A tyrosine on a β-strand, within reach of both antibody chains, was the landmark of the site on the target, a lipocalin-like domain-containing protein from Cytophagales. The binder was an antibody Fv, with its heavy chain (HC) and light chain (LC) each numbered sequentially. All structures and effects on binding here were a prediction model's guesses, presumably reasonable but never measured.

Target sequence: MKRFYLAIFISFALLSGCKDDEPGKEEVQVNNLSKTWSLGADGYVMVNSQDISYDYSEFSIRFSDAGGDKVYYVTNGHYAFPAAIDTWNFTDQNFEEVVRHVDGTVMETNVENNTLTIRFNIPQPSNGKLQGGFGDFEFYLTEYK

Starting Fv: VH: EVKLVESEGGLVQPGSSMKFSCTASGFTFSNYWMAWVRQVPGKGLEWVANIYDNGGNADYLDSLKSRFIISRDNAKNILYLQMSSLKSEDTATYYCARLNPPFSFEYWGQGTTLTVSS VL: DIVMTQSQKFMSTSVGDRVSVTCKASQNIKDELAWYQQKPGQSPKALIYSADSRASGVPDRFTGSGSGTDFTLTINNVQSEDLAYFCQQFLRPRATFGGGTKLEIK

Here is the predicted structure of the unmutated complex.
Amino acid sequence: MKRFYLAIFISFALLSGCKDDEPGKEEVQVNNLSKTWSLGADGYVMVNSQDISYDYSEFSIRFSDAGGDKVYYVTNGHYAFPAAIDTWNFTDQNFEEVVRHVDGTVMETNVENNTLTIRFNIPQPSNGKLQGGFGDFEFYLTEYK
Amino acid sequence: EVKLVESEGGLVQPGSSMKFSCTASGFTFSNYWMAWVRQVPGKGLEWVANIYDNGGNADYLDSLKSRFIISRDNAKNILYLQMSSLKSEDTATYYCARLNPPFSFEYWGQGTTLTVSS
Amino acid sequence: DIVMTQSQKFMSTSVGDRVSVTCKASQNIKDELAWYQQKPGQSPKALIYSADSRASGVPDRFTGSGSGTDFTLTINNVQSEDLAYFCQQFLRPRATFGGGTKLEIK
């Protein structure tokens, strides 16, 4: 990602490798995410390409940085979101991959207009304990207004 | 129709314990965070505690966390508030409330009054 | 903790007036603010969430505005039943409320 610098300062950054990220890109993506998202009329939840939306009918997630930290709040998250409140950070240069603190899961996010798609994998537990669903999750969400 | 009904209030002496319950209907109780909010007569609202939808975690007003315990029974659709070592400043109307996205209290019970006096 | 301040405890007004109730947060809460109305002997009723979105069934004479630290509930065409108004924030699941503003209708 790139930052606003004087041209001379940016040119000198060749010795440091990658240029700093542009400050506006991260802020834009944080703002795009920082809403309340629910299934609504058109949303769905899939695991391993199977529709499990019925179990998540009242699911919601709100991303926020209002308190200075990046936090999200989840209702009806079941196994897919084991923490109802968690911290998060971007892990990629496009600000589309979000790591959550509770289990280190990296979630691919895509915001388009008033929709959010979240994709991630939850591996099968190695101890054989059943904890609900595992596999490749896809949440397709709409903005709750 | 979402409905929240608190148990009957009471008059107790300082140092006593009391437990309120709140019976929920009209929604899938286990899908929602729940809260207790209180109102001292003639004054504003004060948040007491939240409990998450899974029932395993809770957050409290710092001054109350040593004496108050929020809990829930998702099989029975009941929210609880256990209060111990009650003081005169705990005198208030206590509201059961459901947290809705985006984390406001959209649904409230009718309230139940606790009076703590000698 | 976040302190929500409603500096005016009472406001005198008349039926039909336009009134603005203010609320100040002790730190930036972006748009994470709600407004409630309370009539005597009743539980609070949600009016506004996310600073400017009306809750279901709330008349459009109620308008929320503001972001960051300064928020306003505007009430157009004040009616004889308009009474107490509270703001509320929710950050890191801790809700805090303003002290409230009562409208005194003349």

In the starting model, that tyrosine, target Tyr73, lay against HC Trp33, HC Phe103 and LC Phe90. The HC also reached target Glu58, Thr75, Asn76, Ala84, Ile85 and Tyr144, while the LC formed salt bridges to target Arg62, Asp65 and Asp69. Each mutant was compared with the parent, meaning the best design up to that point.

Serine in place of HC Asn31, in CDR-H1, was predicted to be harmless but no help. Asparagine had rested against target Glu58 and Asn76, and the shorter serine kept only Glu58, while HC Pro101 picked up target Thr36. The Asn76 contact seemed dispensable or easily offset, and the parent stayed as it was.

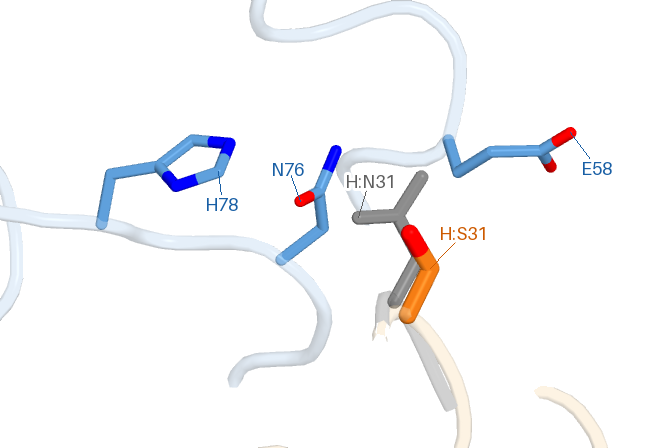
Serine (orange) in place of HC Asn31 (gray), with target Glu58, Asn76 and His78 in blue. Here and below, any dashes link polar atoms that lie close in one sampled model; a bond that most other predictions lack is treated as absent in the text.

With tryptophan in place of LC Asp31, in CDR-L1, the mutant was predicted to bind far more weakly. The aspartate's salt bridge to target Arg62 gave way to a contact between the indole and target Ser34. A bulky, neutral ring was probably a poor trade for the charge pair.

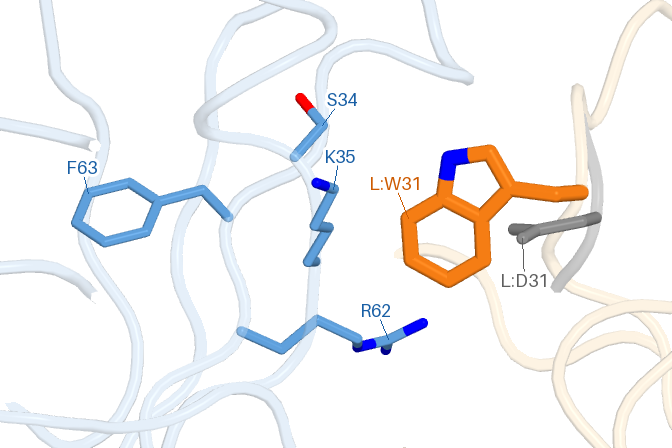
Tryptophan in place of LC Asp31, with target Ser34, Lys35, Arg62 and Phe63.

Serine in place of LC Ile29, also in CDR-L1, was computed to be strongly unfavorable. Isoleucine had only grazed target Ala66, yet the mutant could not be placed reliably on the target. So slight a contact did not explain the loss; the hydrophobic side chain may have been supporting the loop from within.

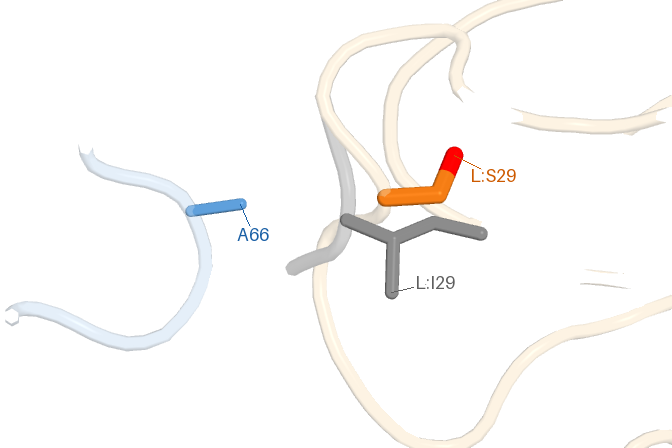
Serine in place of LC Ile29, near target Ala66.

Threonine in place of HC Asp53, in CDR-H2, was predicted to be very harmful. The aspartate had hydrogen-bonded to the backbone of target Asn76, and without it the model found no convincing binding arrangement. A branched side chain with a hydroxyl plausibly lacked the carboxylate's reach and geometry.

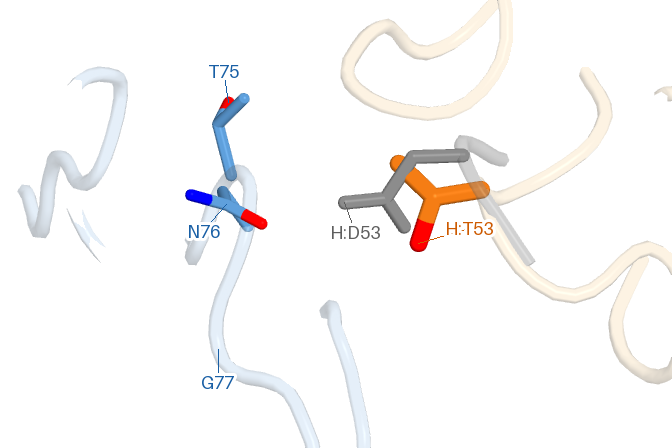
Threonine in place of HC Asp53, with target Thr75, Asn76 and Gly77.

A mutant with histidine in place of HC Tyr32, in CDR-H1, was predicted to bind more tightly and became the parent. Tyrosine had leaned on target Glu58 and hydrogen-bonded to it, whereas histidine only brushed it in this model. The contacts did not account for the gain, although a smaller polar ring might have sat more easily beside the acid.

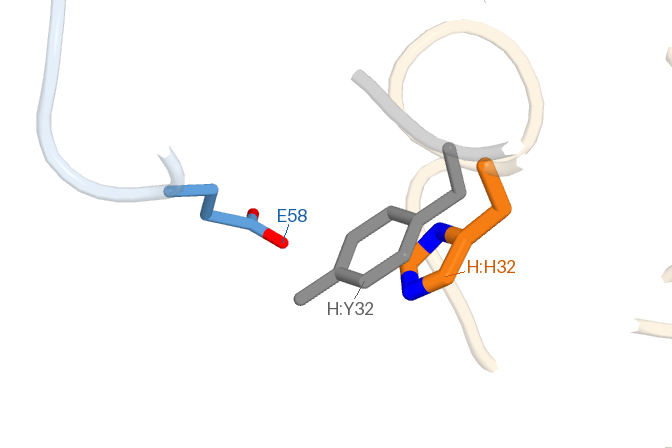
Histidine in place of HC Tyr32, beside target Glu58.

On this new parent, lysine in place of HC Asp53 was computed to be highly unfavorable. Aspartate had lain against target Thr75 while bonding to the Asn76 backbone; the lysine mutant had no dependable position on the target. A long, positive side chain could not accept a hydrogen bond as a carboxylate could, which likely mattered here.

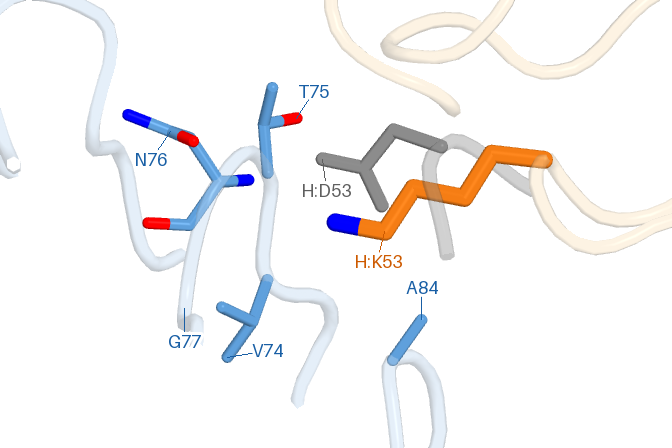
Lysine in place of HC Asp53, with target Val74, Thr75, Asn76, Gly77 and Ala84.

Tyrosine in place of HC Phe103, in CDR-H3, was predicted to be harmful. Phenylalanine had touched both Arg62 and Tyr73 on the target's strands, but tyrosine kept only Tyr73. A contact gained between LC Glu32 and target Ala66 did not make up the difference. The extra hydroxyl may have been hard to accommodate against this surface, and phenylalanine was retained.

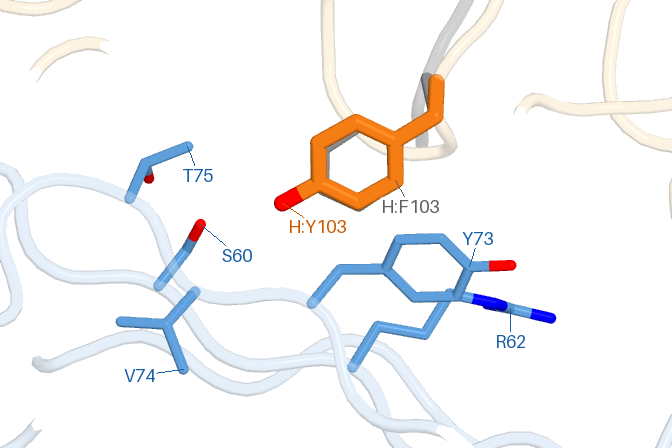
Tyrosine in place of HC Phe103, with target residues including Ser60, Arg62 and Tyr73.

Histidine in place of LC Tyr49, a framework residue, left predicted binding about the same. In the parent the tyrosine had just skimmed target Lys145, while histidine settled against neighboring Tyr144, and LC Glu32 again reached target Ala66. Either ring appeared acceptable beside the target's C-terminus, so the substitution was not kept.

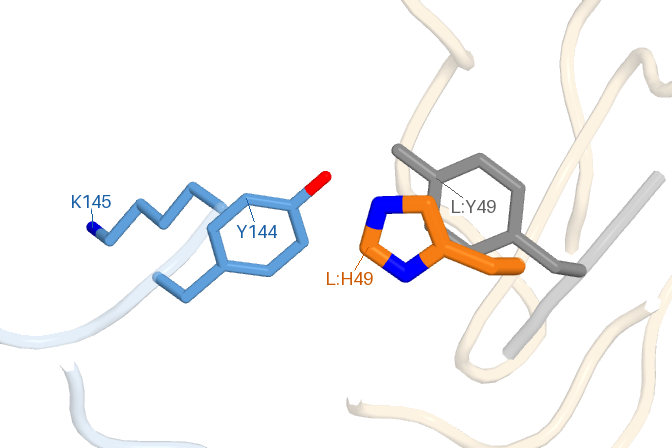
Histidine in place of LC Tyr49, with target Tyr144 and Lys145.

Threonine in place of HC Asp53, now alongside HC His32, was again predicted to make binding far weaker. The parent's aspartate had engaged target Thr75 and the Asn76 backbone, and the mutant once more yielded no trustworthy complex. The change in CDR-H1 had apparently not relaxed the requirement in CDR-H2.

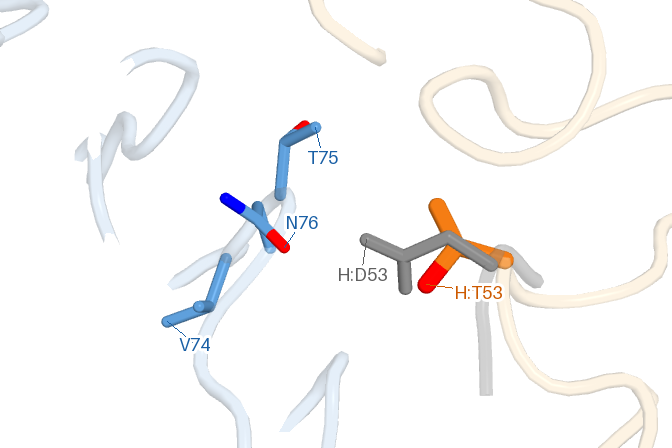
Threonine in place of HC Asp53, with target Val74, Thr75 and Asn76.

Asparagine in place of HC Asp53 was computed to be very unfavorable. Although nearly the same shape as aspartate, it held neither target Thr75 nor the Asn76 backbone, and HC Trp33 also lost its contact with Thr75. Together with threonine and lysine, this suggested that the position needed the negatively charged carboxylate itself, with size and polarity alone being insufficient.

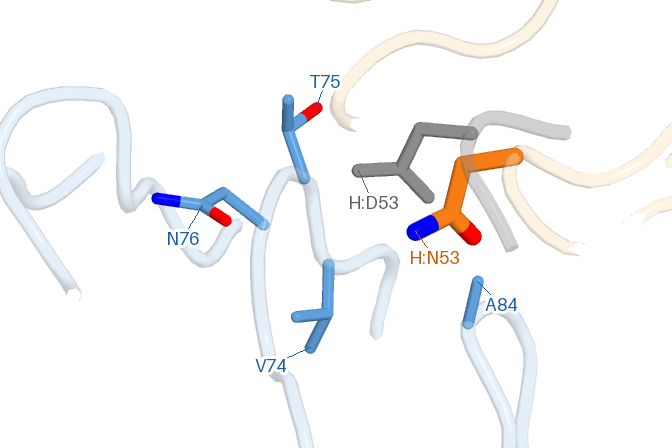
Asparagine in place of HC Asp53, with target Val74, Thr75, Asn76 and Ala84.

Alanine in place of HC Pro102, in CDR-H3, was predicted to be helpful and was carried forward. Proline had made only a glancing contact with target Thr36 in the parent, whereas alanine sat against target Tyr144. HC Asn31 gained a hydrogen bond to the backbone of target Ser57, and LC Tyr49 closed on target Lys145. In exchange, HC Trp33 lost target Tyr73 and Ala84, and HC Phe103 lost target Arg62. Removing proline's backbone constraint may have let the loop, and the interface around it, settle differently.

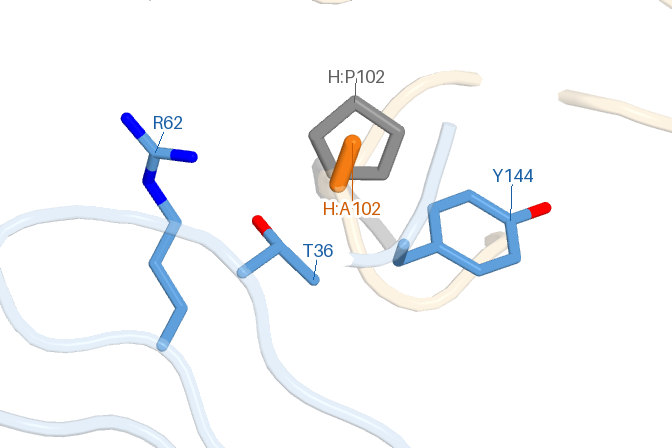
Alanine in place of HC Pro102, with target Thr36, Arg62 and Tyr144.

Valine in place of LC Ser53, in CDR-L2, was computed to be neutral and was not adopted. Serine had scarcely reached target Lys145, and valine made fuller contact with it. Extra packing against a terminal, probably mobile lysine seemed to be worth little.

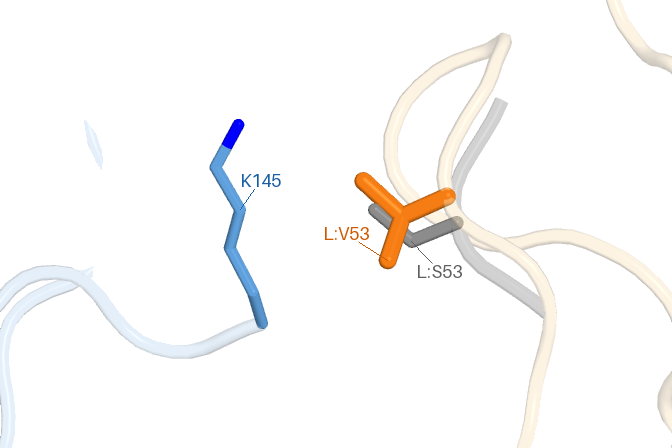
Valine in place of LC Ser53, beside target Lys145.

With asparagine in place of HC Tyr52, in CDR-H2, the mutant was predicted to bind more tightly and took over as the parent. Tyrosine had covered target Ala84 and Ile85, while asparagine touched only Ala84. The Fv shifted on the target, and HC Trp33 gained a hydrogen bond to target Thr75 and recovered its contact with Ala84. The smaller side chain probably gave the tryptophan room to seat better.

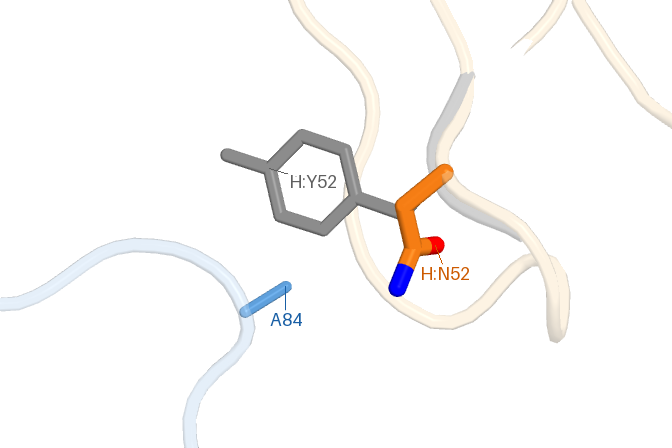
Asparagine in place of HC Tyr52, near target Ala84, with the old binder laid onto the new pose.

Lysine in place of LC Arg94, in CDR-L3, was predicted to be harmless, with no gain to carry forward. Neither side chain made a lasting contact with the target, although the binding position moved. Exchanging one positive residue for another outside the contact surface presumably changed little that mattered.

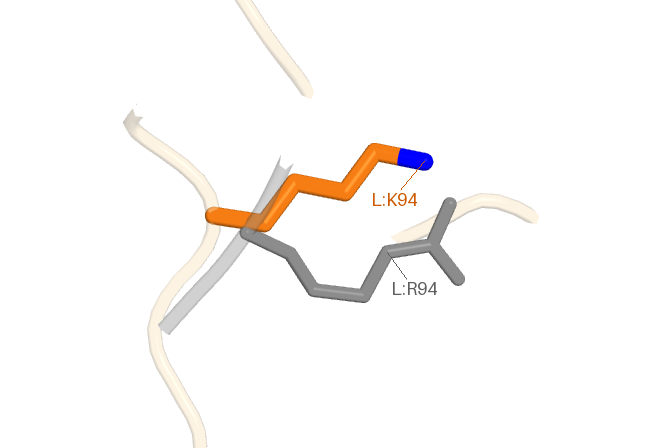
Lysine in place of LC Arg94, with no target residue close enough to be drawn.

A mutant with leucine in place of LC Ala34, at the end of CDR-L1, was predicted to bind more weakly and was set aside. Neither residue consistently touched the target, but the Fv shifted. HC Asn31 and HC His32 lost the hydrogen bonds they made to target Glu58 in the parent, and HC Asn100 came away from target Tyr144. The added bulk may have disturbed the pairing of the two chains and so acted at a distance.

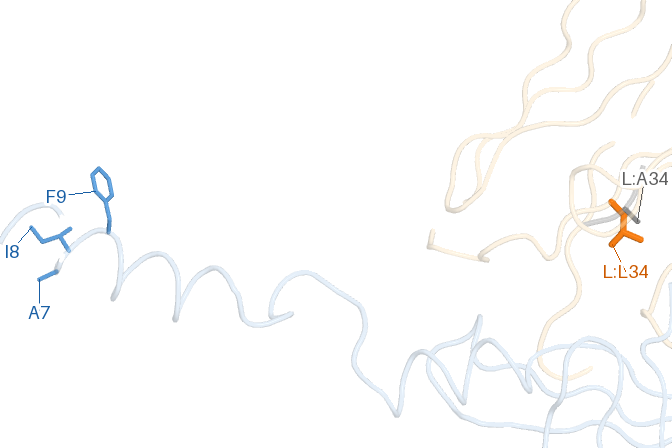
Leucine in place of LC Ala34, with target Ala7, Ile8 and Phe9.

The best design overall carried histidine in place of HC Tyr32, asparagine in place of HC Tyr52 and alanine in place of HC Pro102, with the LC unchanged. It was predicted to bind far more tightly than the starting Fv, and its interface was modelled with confidence.

Final Fv: VH: EVKLVESEGGLVQPGSSMKFSCTASGFTFSNHWMAWVRQVPGKGLEWVANINDNGGNADYLDSLKSRFIISRDNAKNILYLQMSSLKSEDTATYYCARLNPAFSFEYWGQGTTLTVSS VL: DIVMTQSQKFMSTSVGDRVSVTCKASQNIKDELAWYQQKPGQSPKALIYSADSRASGVPDRFTGSGSGTDFTLTINNVQSEDLAYFCQQFLRPRATFGGGTKLEIK

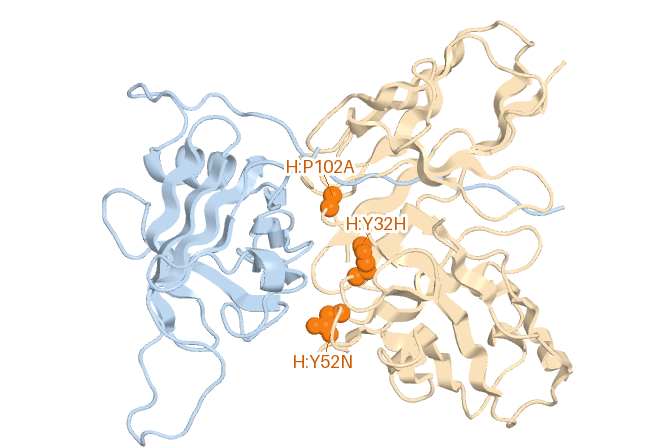
The whole final complex, with the target in pale blue, the binder in pale orange and the side chains that differ from the start as orange spheres.

Taken together, the predictions favored a binder with aspartate at HC 53 for the backbone of target Asn76, and phenylalanine at HC 103 against target Tyr73. HC Trp33, never itself substituted, spanned target Val74, Thr75, Ala84 and Ile85. Around these residues, smaller side chains were preferred: histidine at HC 32 for target Glu58, asparagine at HC 52 by target Ala84, and alanine at HC 102 on target Tyr144.

On the LC side, the favored model matched charges, pairing LC Glu32 with target Arg62, LC Lys30 with target Asp65 and LC Arg92 with target Asp69, although no mutant tested these pairs directly. Extra contact with the target's C-terminus from LC 49 or LC 53 brought no computed benefit. The predictions argued against giving up the carboxylate at HC 53, adding a hydroxyl at HC 103, trading LC Asp31 for a large aromatic ring, and disturbing likely supporting positions with a small polar residue at LC 29 or a bulkier one at LC 34.